Student: The site on our target, the excreted virulence factor EspC from Haloechinothrix, includes the only tryptophan in its sequence, on a helix among leucines and valines. The binder is a 68-residue minibinder that faces it with two helices.

Target sequence: MGGYEAIIGEIRRRGEDAIDVGEATAKVELGEAAGGIAAAMPGSAETPGEAEQLSEHWEGVLRDLGRRVSSYGDDMVRAAERYEEEDEPAAENLRLHTPGPGGPV

Starting design: MSPEDIFKKAKKQIKELGDKMVEEIEEQYEDEDDDDEKKEAIEAVRDSADDFDEALDDVYEKISELLS

How should I take the results?

Tutor: Every structure and effect on binding here is a plausible computed estimate, not a measurement. Each variant carries substitutions in the binder and is compared with the working design, the best so far.

Student: Does glutamine 13 to tyrosine hurt or help binding?

Tutor: It is predicted to hurt. Gln13, in the first helix, lies against the target's Leu54 and Trp58 and hydrogen-bonds to that tryptophan. The variant has no reliable pose; perhaps the rigid ring cannot reproduce glutamine's fit.

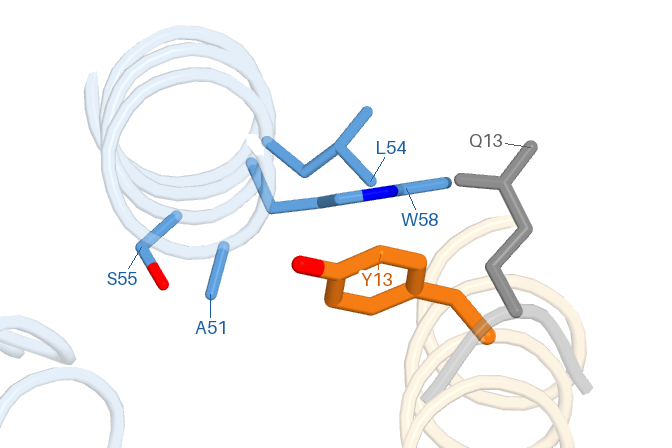
Glutamine 13 to tyrosine near the target's Leu54 and Trp58, with the old side chain gray, the new one orange and target residues blue. Dashes in these pictures mark polar contacts in a single prediction; the text counts only contacts that most of the models share.

Student: How would you categorise leucine 17 to alanine with leucine 56 to serine?

Tutor: Strongly affinity-reducing, by prediction. Leu17 rests on the target's Glu50, Ala51 and Leu54, while Leu56, in the second helix, only grazes its Leu62. No dependable pose remains. Both substitutions remove hydrophobic bulk, and their effects can't be separated.

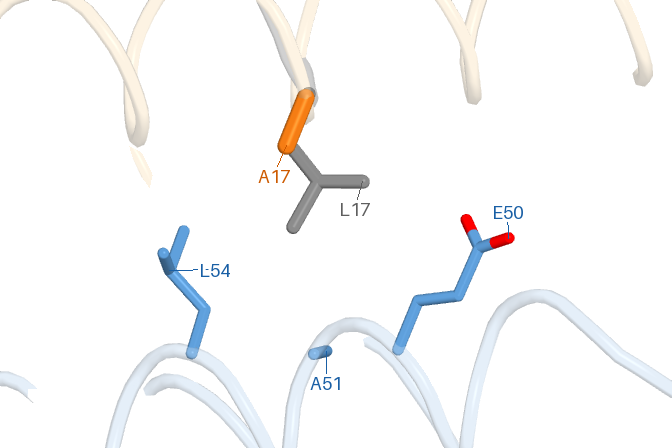
Leucine 17 to alanine, overlaid on the earlier design's pose, beside the target's Glu50, Ala51 and Leu54.

Student: With alanine 10 to aspartate and isoleucine 25 to alanine, would the binder lose grip?

Tutor: Yes, its predicted grip loosens, and its placement becomes uncertain. Ala10 sits against the target's Trp58, and Ile25 against its Met41. Burying a charge beside an aromatic ring could be costly, but neither substitution is isolated.

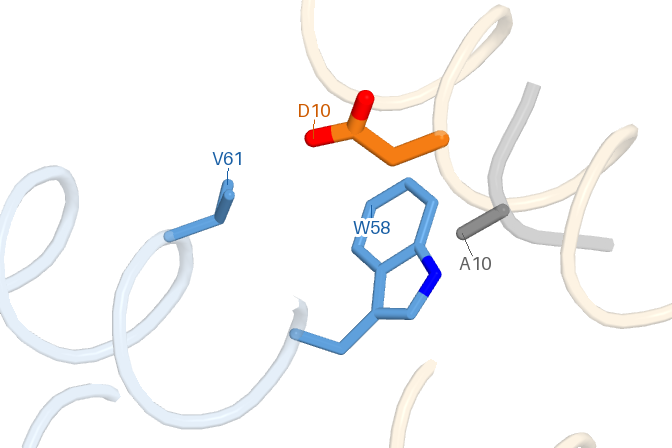
Alanine 10 to aspartate near the target's Trp58 and Val61.

Student: Does glutamate 24 to aspartate with serine 48 to aspartate hurt or help?

Tutor: The pair is expected to hurt. Glu24 touches the target's Met41 and hydrogen-bonds to its Ser44 and Thr47. Ser48 bonds to the backbone of target Ala33, beside Ile37. No trustworthy pose emerges; shorter reach at 24, a charge at 48, or both might be responsible.

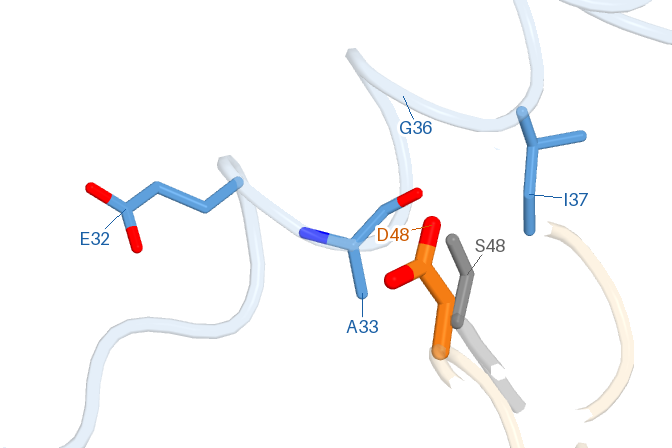
Serine 48 to aspartate near the target's Glu32, Ala33 and Ile37.

Student: Which category fits serine 48 to threonine?

Tutor: Affinity-neutral, as modelled. Threonine still lies against the target's Ala33 and Ile37 but drops the backbone hydrogen bond, which therefore seems dispensable. Serine stays.

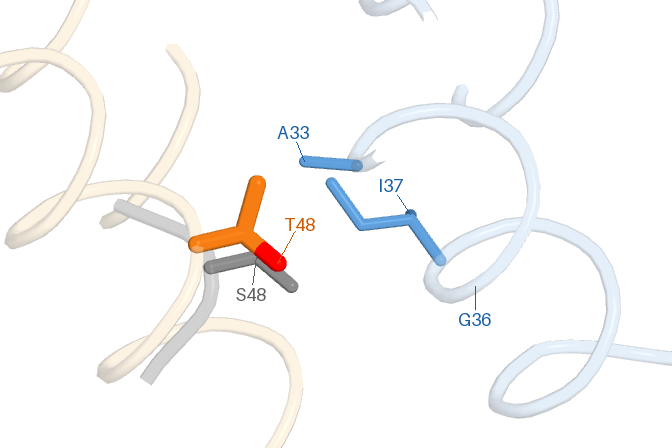
Serine 48 to threonine beside the target's Ala33 and Ile37.

Student: Would phenylalanine 52 to tryptophan loosen the grip?

Tutor: No, the predicted grip tightens. Phe52, in the second helix, touches the target's Leu30, Ser55 and Trp58. Tryptophan gives up Trp58 but adds Ala33, Ala34, Ala51 and Leu54, and hydrogen-bonds to the backbone of Leu30. Its larger ring probably fills the space between the target's helices better, while offering an NH that phenylalanine lacks. Trp52 enters the working design.

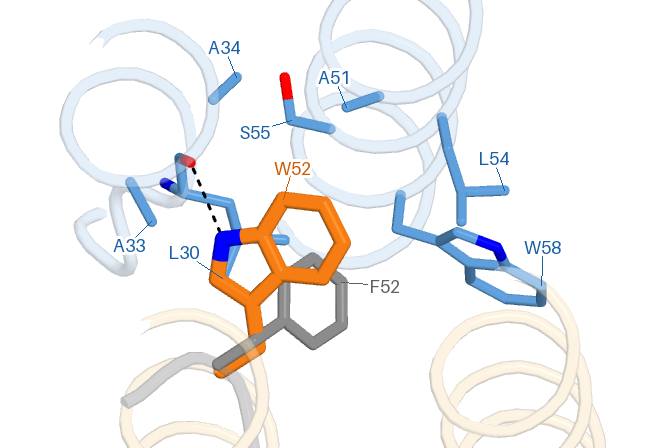
Phenylalanine 52 to tryptophan among the target's Leu30, Ala33, Ala34, Ala51, Leu54 and Ser55.

Student: Does phenylalanine 7 to alanine help or hurt?

Tutor: It hurts, in the prediction. Phe7 covers the target's Leu62 and Leu65, whereas alanine makes no lasting contact. Those leucines apparently need a large hydrophobic partner.

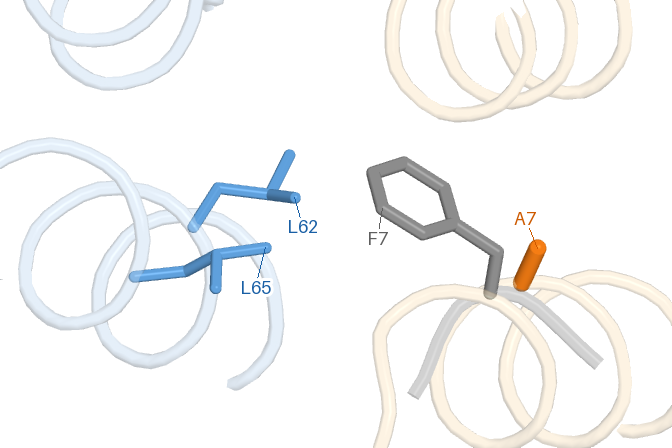
Phenylalanine 7 to alanine beside the target's Leu62 and Leu65.

Student: How do you class tryptophan 52 to isoleucine?

Tutor: Affinity-reducing, as computed. Isoleucine reaches only the target's Leu30 and Ala33, losing the hydrogen bond and the opposite helix. Hydrophobicity alone seems insufficient here.

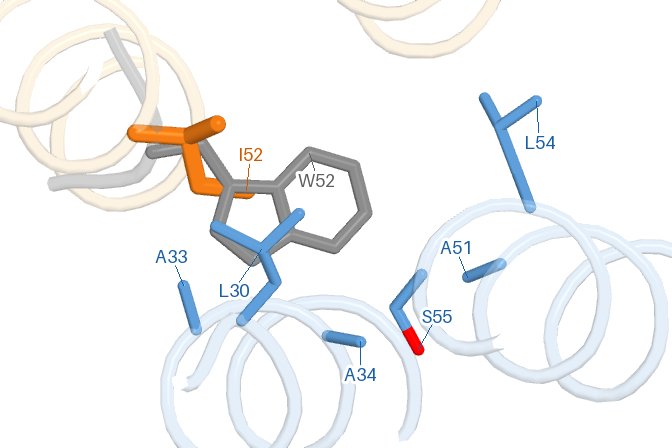
Tryptophan 52 to isoleucine among the target's Leu30, Ala33, Ala51 and Leu54.

Student: Would glutamate 24 to asparagine cost any grip?

Tutor: Yes, the modelled grip loosens. Asparagine keeps the target's Met41 and the hydrogen bond to Thr47, but loses the bond to Ser44 in the neighbouring loop. Glutamate's length or charge may matter.

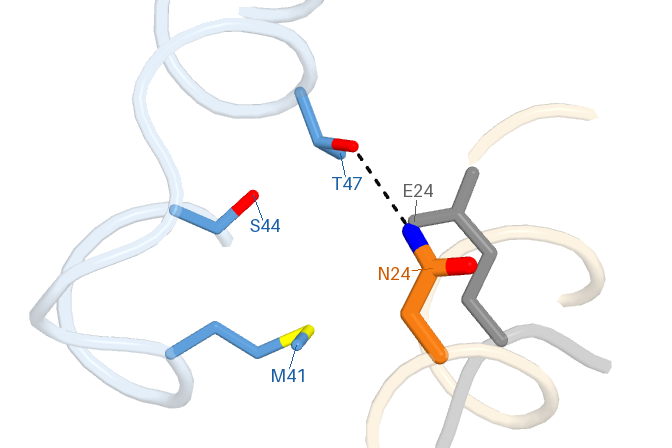
Glutamate 24 to asparagine near the target's Met41, Ser44 and Thr47.

Student: Is alanine 10 to valine a help or a hindrance?

Tutor: A predicted hindrance. Both residues touch the target's Trp58, so the contacts explain little. Branched valine may crowd the ring or suit the helix less well.

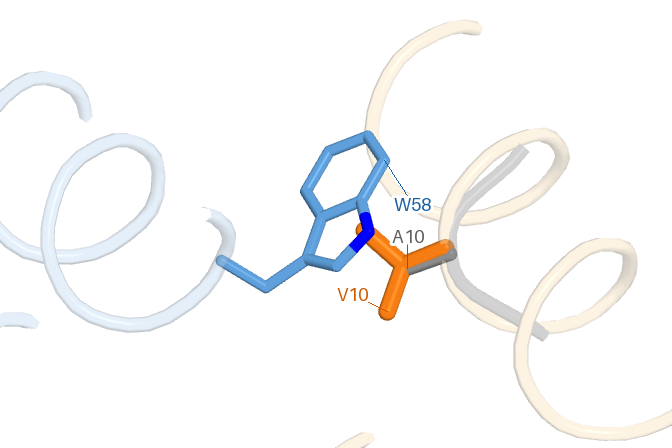
Alanine 10 to valine against the target's Trp58.

Student: Where does leucine 66 to arginine fall?

Tutor: It is predicted to be sharply affinity-reducing. Leu66, near the binder's end, nestles against the target's Asp17, Ala18, Val21 and Pro101, with its backbone hydrogen-bonded to Arg14. Arginine leaves no convincing pose. Despite acidic residues nearby, this spot seems to need nonpolar packing.

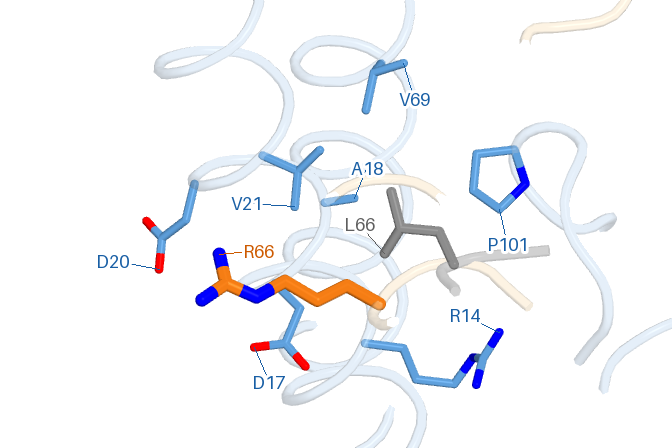
Leucine 66 to arginine near the target's Arg14, Asp17, Ala18 and Val21.

Student: Would lysine 20 to arginine loosen the hold?

Tutor: No, the expected grip stays about the same. Either positive side chain forms a salt bridge with the target's Glu50. Lysine stays.

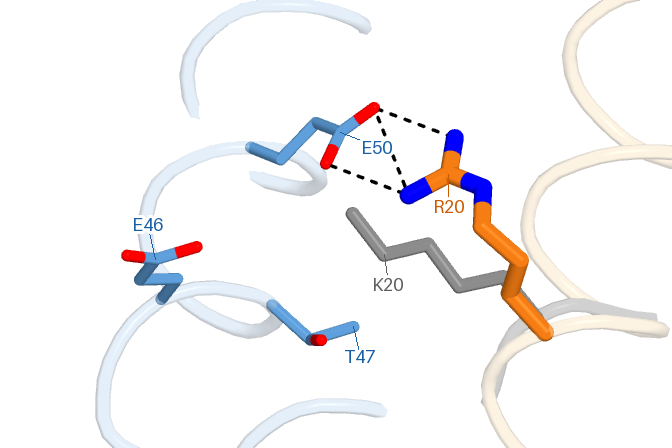
Lysine 20 to arginine beside the target's Glu50.

Student: Does proline 3 to isoleucine hurt or help?

Tutor: Neither, by prediction. Pro3 only brushes the target's Leu65, and isoleucine settles against it, but extra contact at this edge seems to add little. Proline stays.

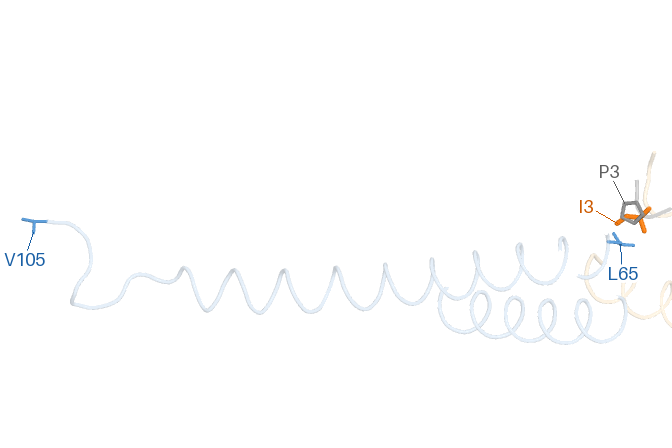
Proline 3 to isoleucine near the target's Leu65.

Student: How would you categorise leucine 17 to glycine?

Tutor: Affinity-enhancing, as modelled, so Gly17 joins the working design. The contacts don't readily explain it. Glycine gives up the target's Glu50, Ala51 and Leu54, and usually destabilises helices. Binder Met21 gains target Ala51, but binder Ile6 loses contacts and Glu24 nears like charges. Perhaps removing bulk lets the helix reseat. The result also cautions against blaming Ala17 for the earlier setback alongside Ser56.

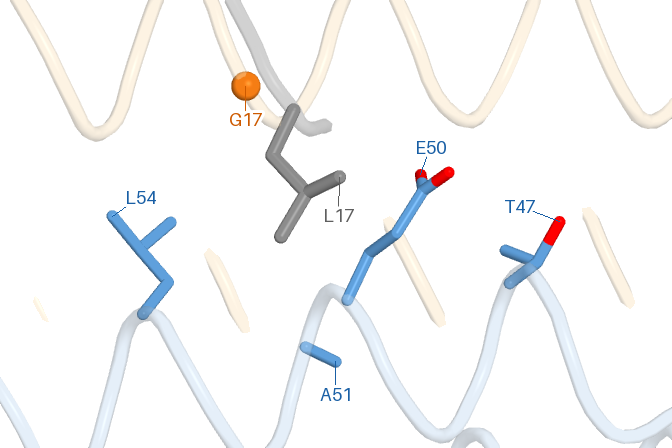
Leucine 17 to glycine beside the target's Glu50, Ala51 and Leu54.

Student: With lysine 9 to methionine and isoleucine 25 to alanine, would it lose grip?

Tutor: No, its computed grip tightens, and both are carried forward. Position 9 still touches the target's Trp58, and position 25 its Met41. Binder Phe7 gains target Thr25 and binder Ile14 gains Leu54, though Ser48 loses its hydrogen bond. Uncharged methionine may suit the ring better, but neither substitution can claim the credit alone. Since Ala25 is tolerated here, Asp10 becomes the likelier culprit in that earlier pair.

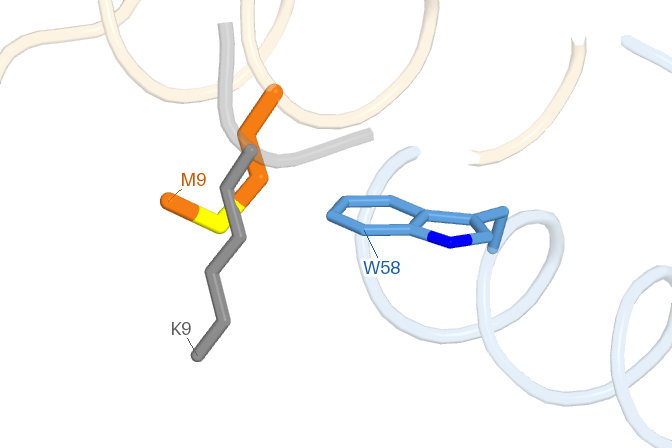
Lysine 9 to methionine against the target's Trp58.

Student: Does alanine 25 to proline with alanine 41 to glycine help or hurt?

Tutor: It is predicted to hurt badly, leaving no credible pose. Ala25 meets the target's Met41, and the binder's Ala41 just skims target Ala40. Proline interrupts helical hydrogen bonding and glycine adds flexibility, so either could unsettle its helix.

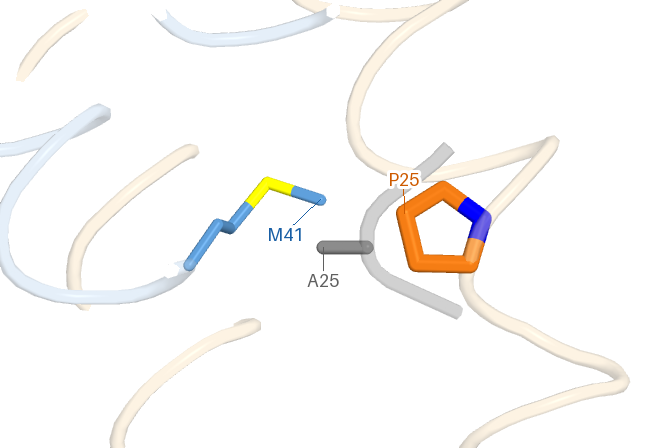
Alanine 25 to proline, overlaid on the earlier design's pose, near the target's Met41.

Student: What category is methionine 21 to glutamine?

Tutor: Heavily affinity-reducing, in the prediction. Met21 spans the target's Ile37, Thr47, Glu50 and Ala51; glutamine retains only Ile37. Binder Ile14, Trp52 and Val59 each lose a contact too. The lengths are similar, so the polar amide probably suits this largely nonpolar recess poorly.

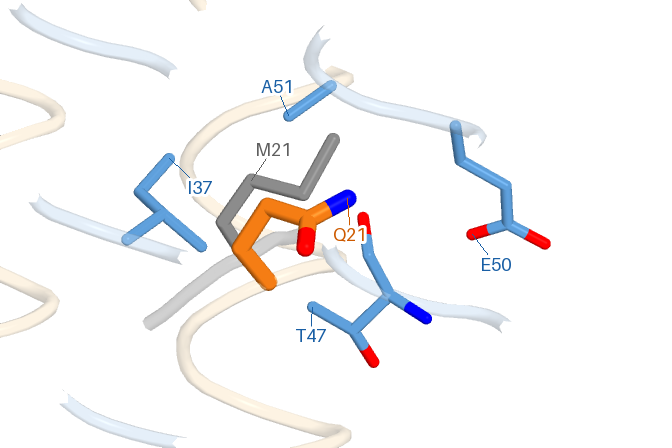
Methionine 21 to glutamine among the target's Ile37, Thr47, Glu50 and Ala51.

Student: Would glutamine 28 to arginine loosen the grip?

Tutor: No, the predicted grip is about unchanged. Arginine keeps the target's Met41 and lets go of Ser44, suggesting a tolerant position. Glutamine stays.

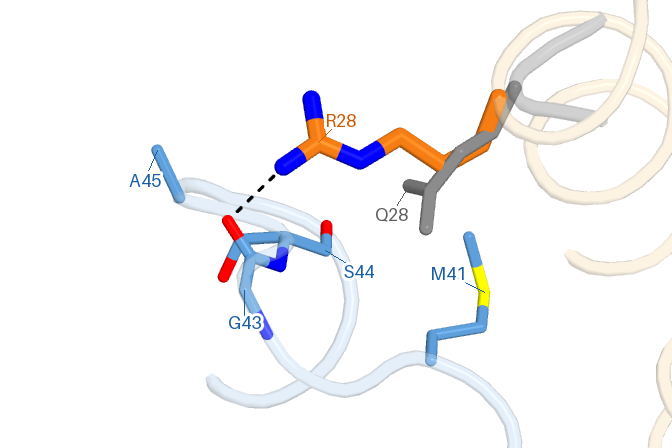
Glutamine 28 to arginine near the target's Met41 and Ser44.

Student: Which design comes out best overall?

Tutor: The one combining phenylalanine 52 to tryptophan, leucine 17 to glycine, lysine 9 to methionine and isoleucine 25 to alanine. It is predicted to bind far better than the start, with a confidently modelled interface.

Final design: MSPEDIFKMAKKQIKEGGDKMVEEAEEQYEDEDDDDEKKEAIEAVRDSADDWDEALDDVYEKISELLS

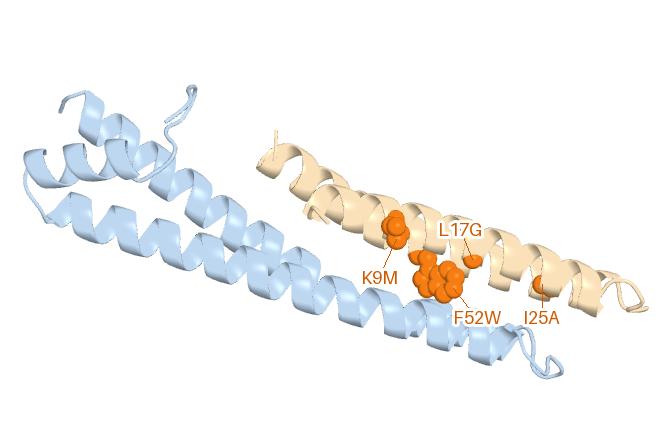
The whole final complex, with the target pale blue, the binder pale orange and the side chains that differ from the start as orange spheres.

Student: So what does this target want from a binder?

Tutor: The predictions favor hydrophobic anchors spread along both binder helices: Phe7 over the target's Leu62 and Leu65, Met21 between its Ile37 and Ala51, Leu66 against its Ala18 and Val21, and Trp52, whose broad ring also bonds to the backbone of target Leu30. Around the target's Trp58, they favor a small Ala10 and a hydrogen-bonding Gln13, with Met9 supported only in company with Ala25. Glycine is preferred to leucine at 17, and glutamate to asparagine at 24. Lysine or arginine at 20 pairs with target Glu50, while positions 3, 28 and 48 show some latitude.

They disfavor shrinking the aromatic anchors, putting polar or charged groups at 21 or 66, enlarging 10 or 13, and, less certainly, placing proline within a helix.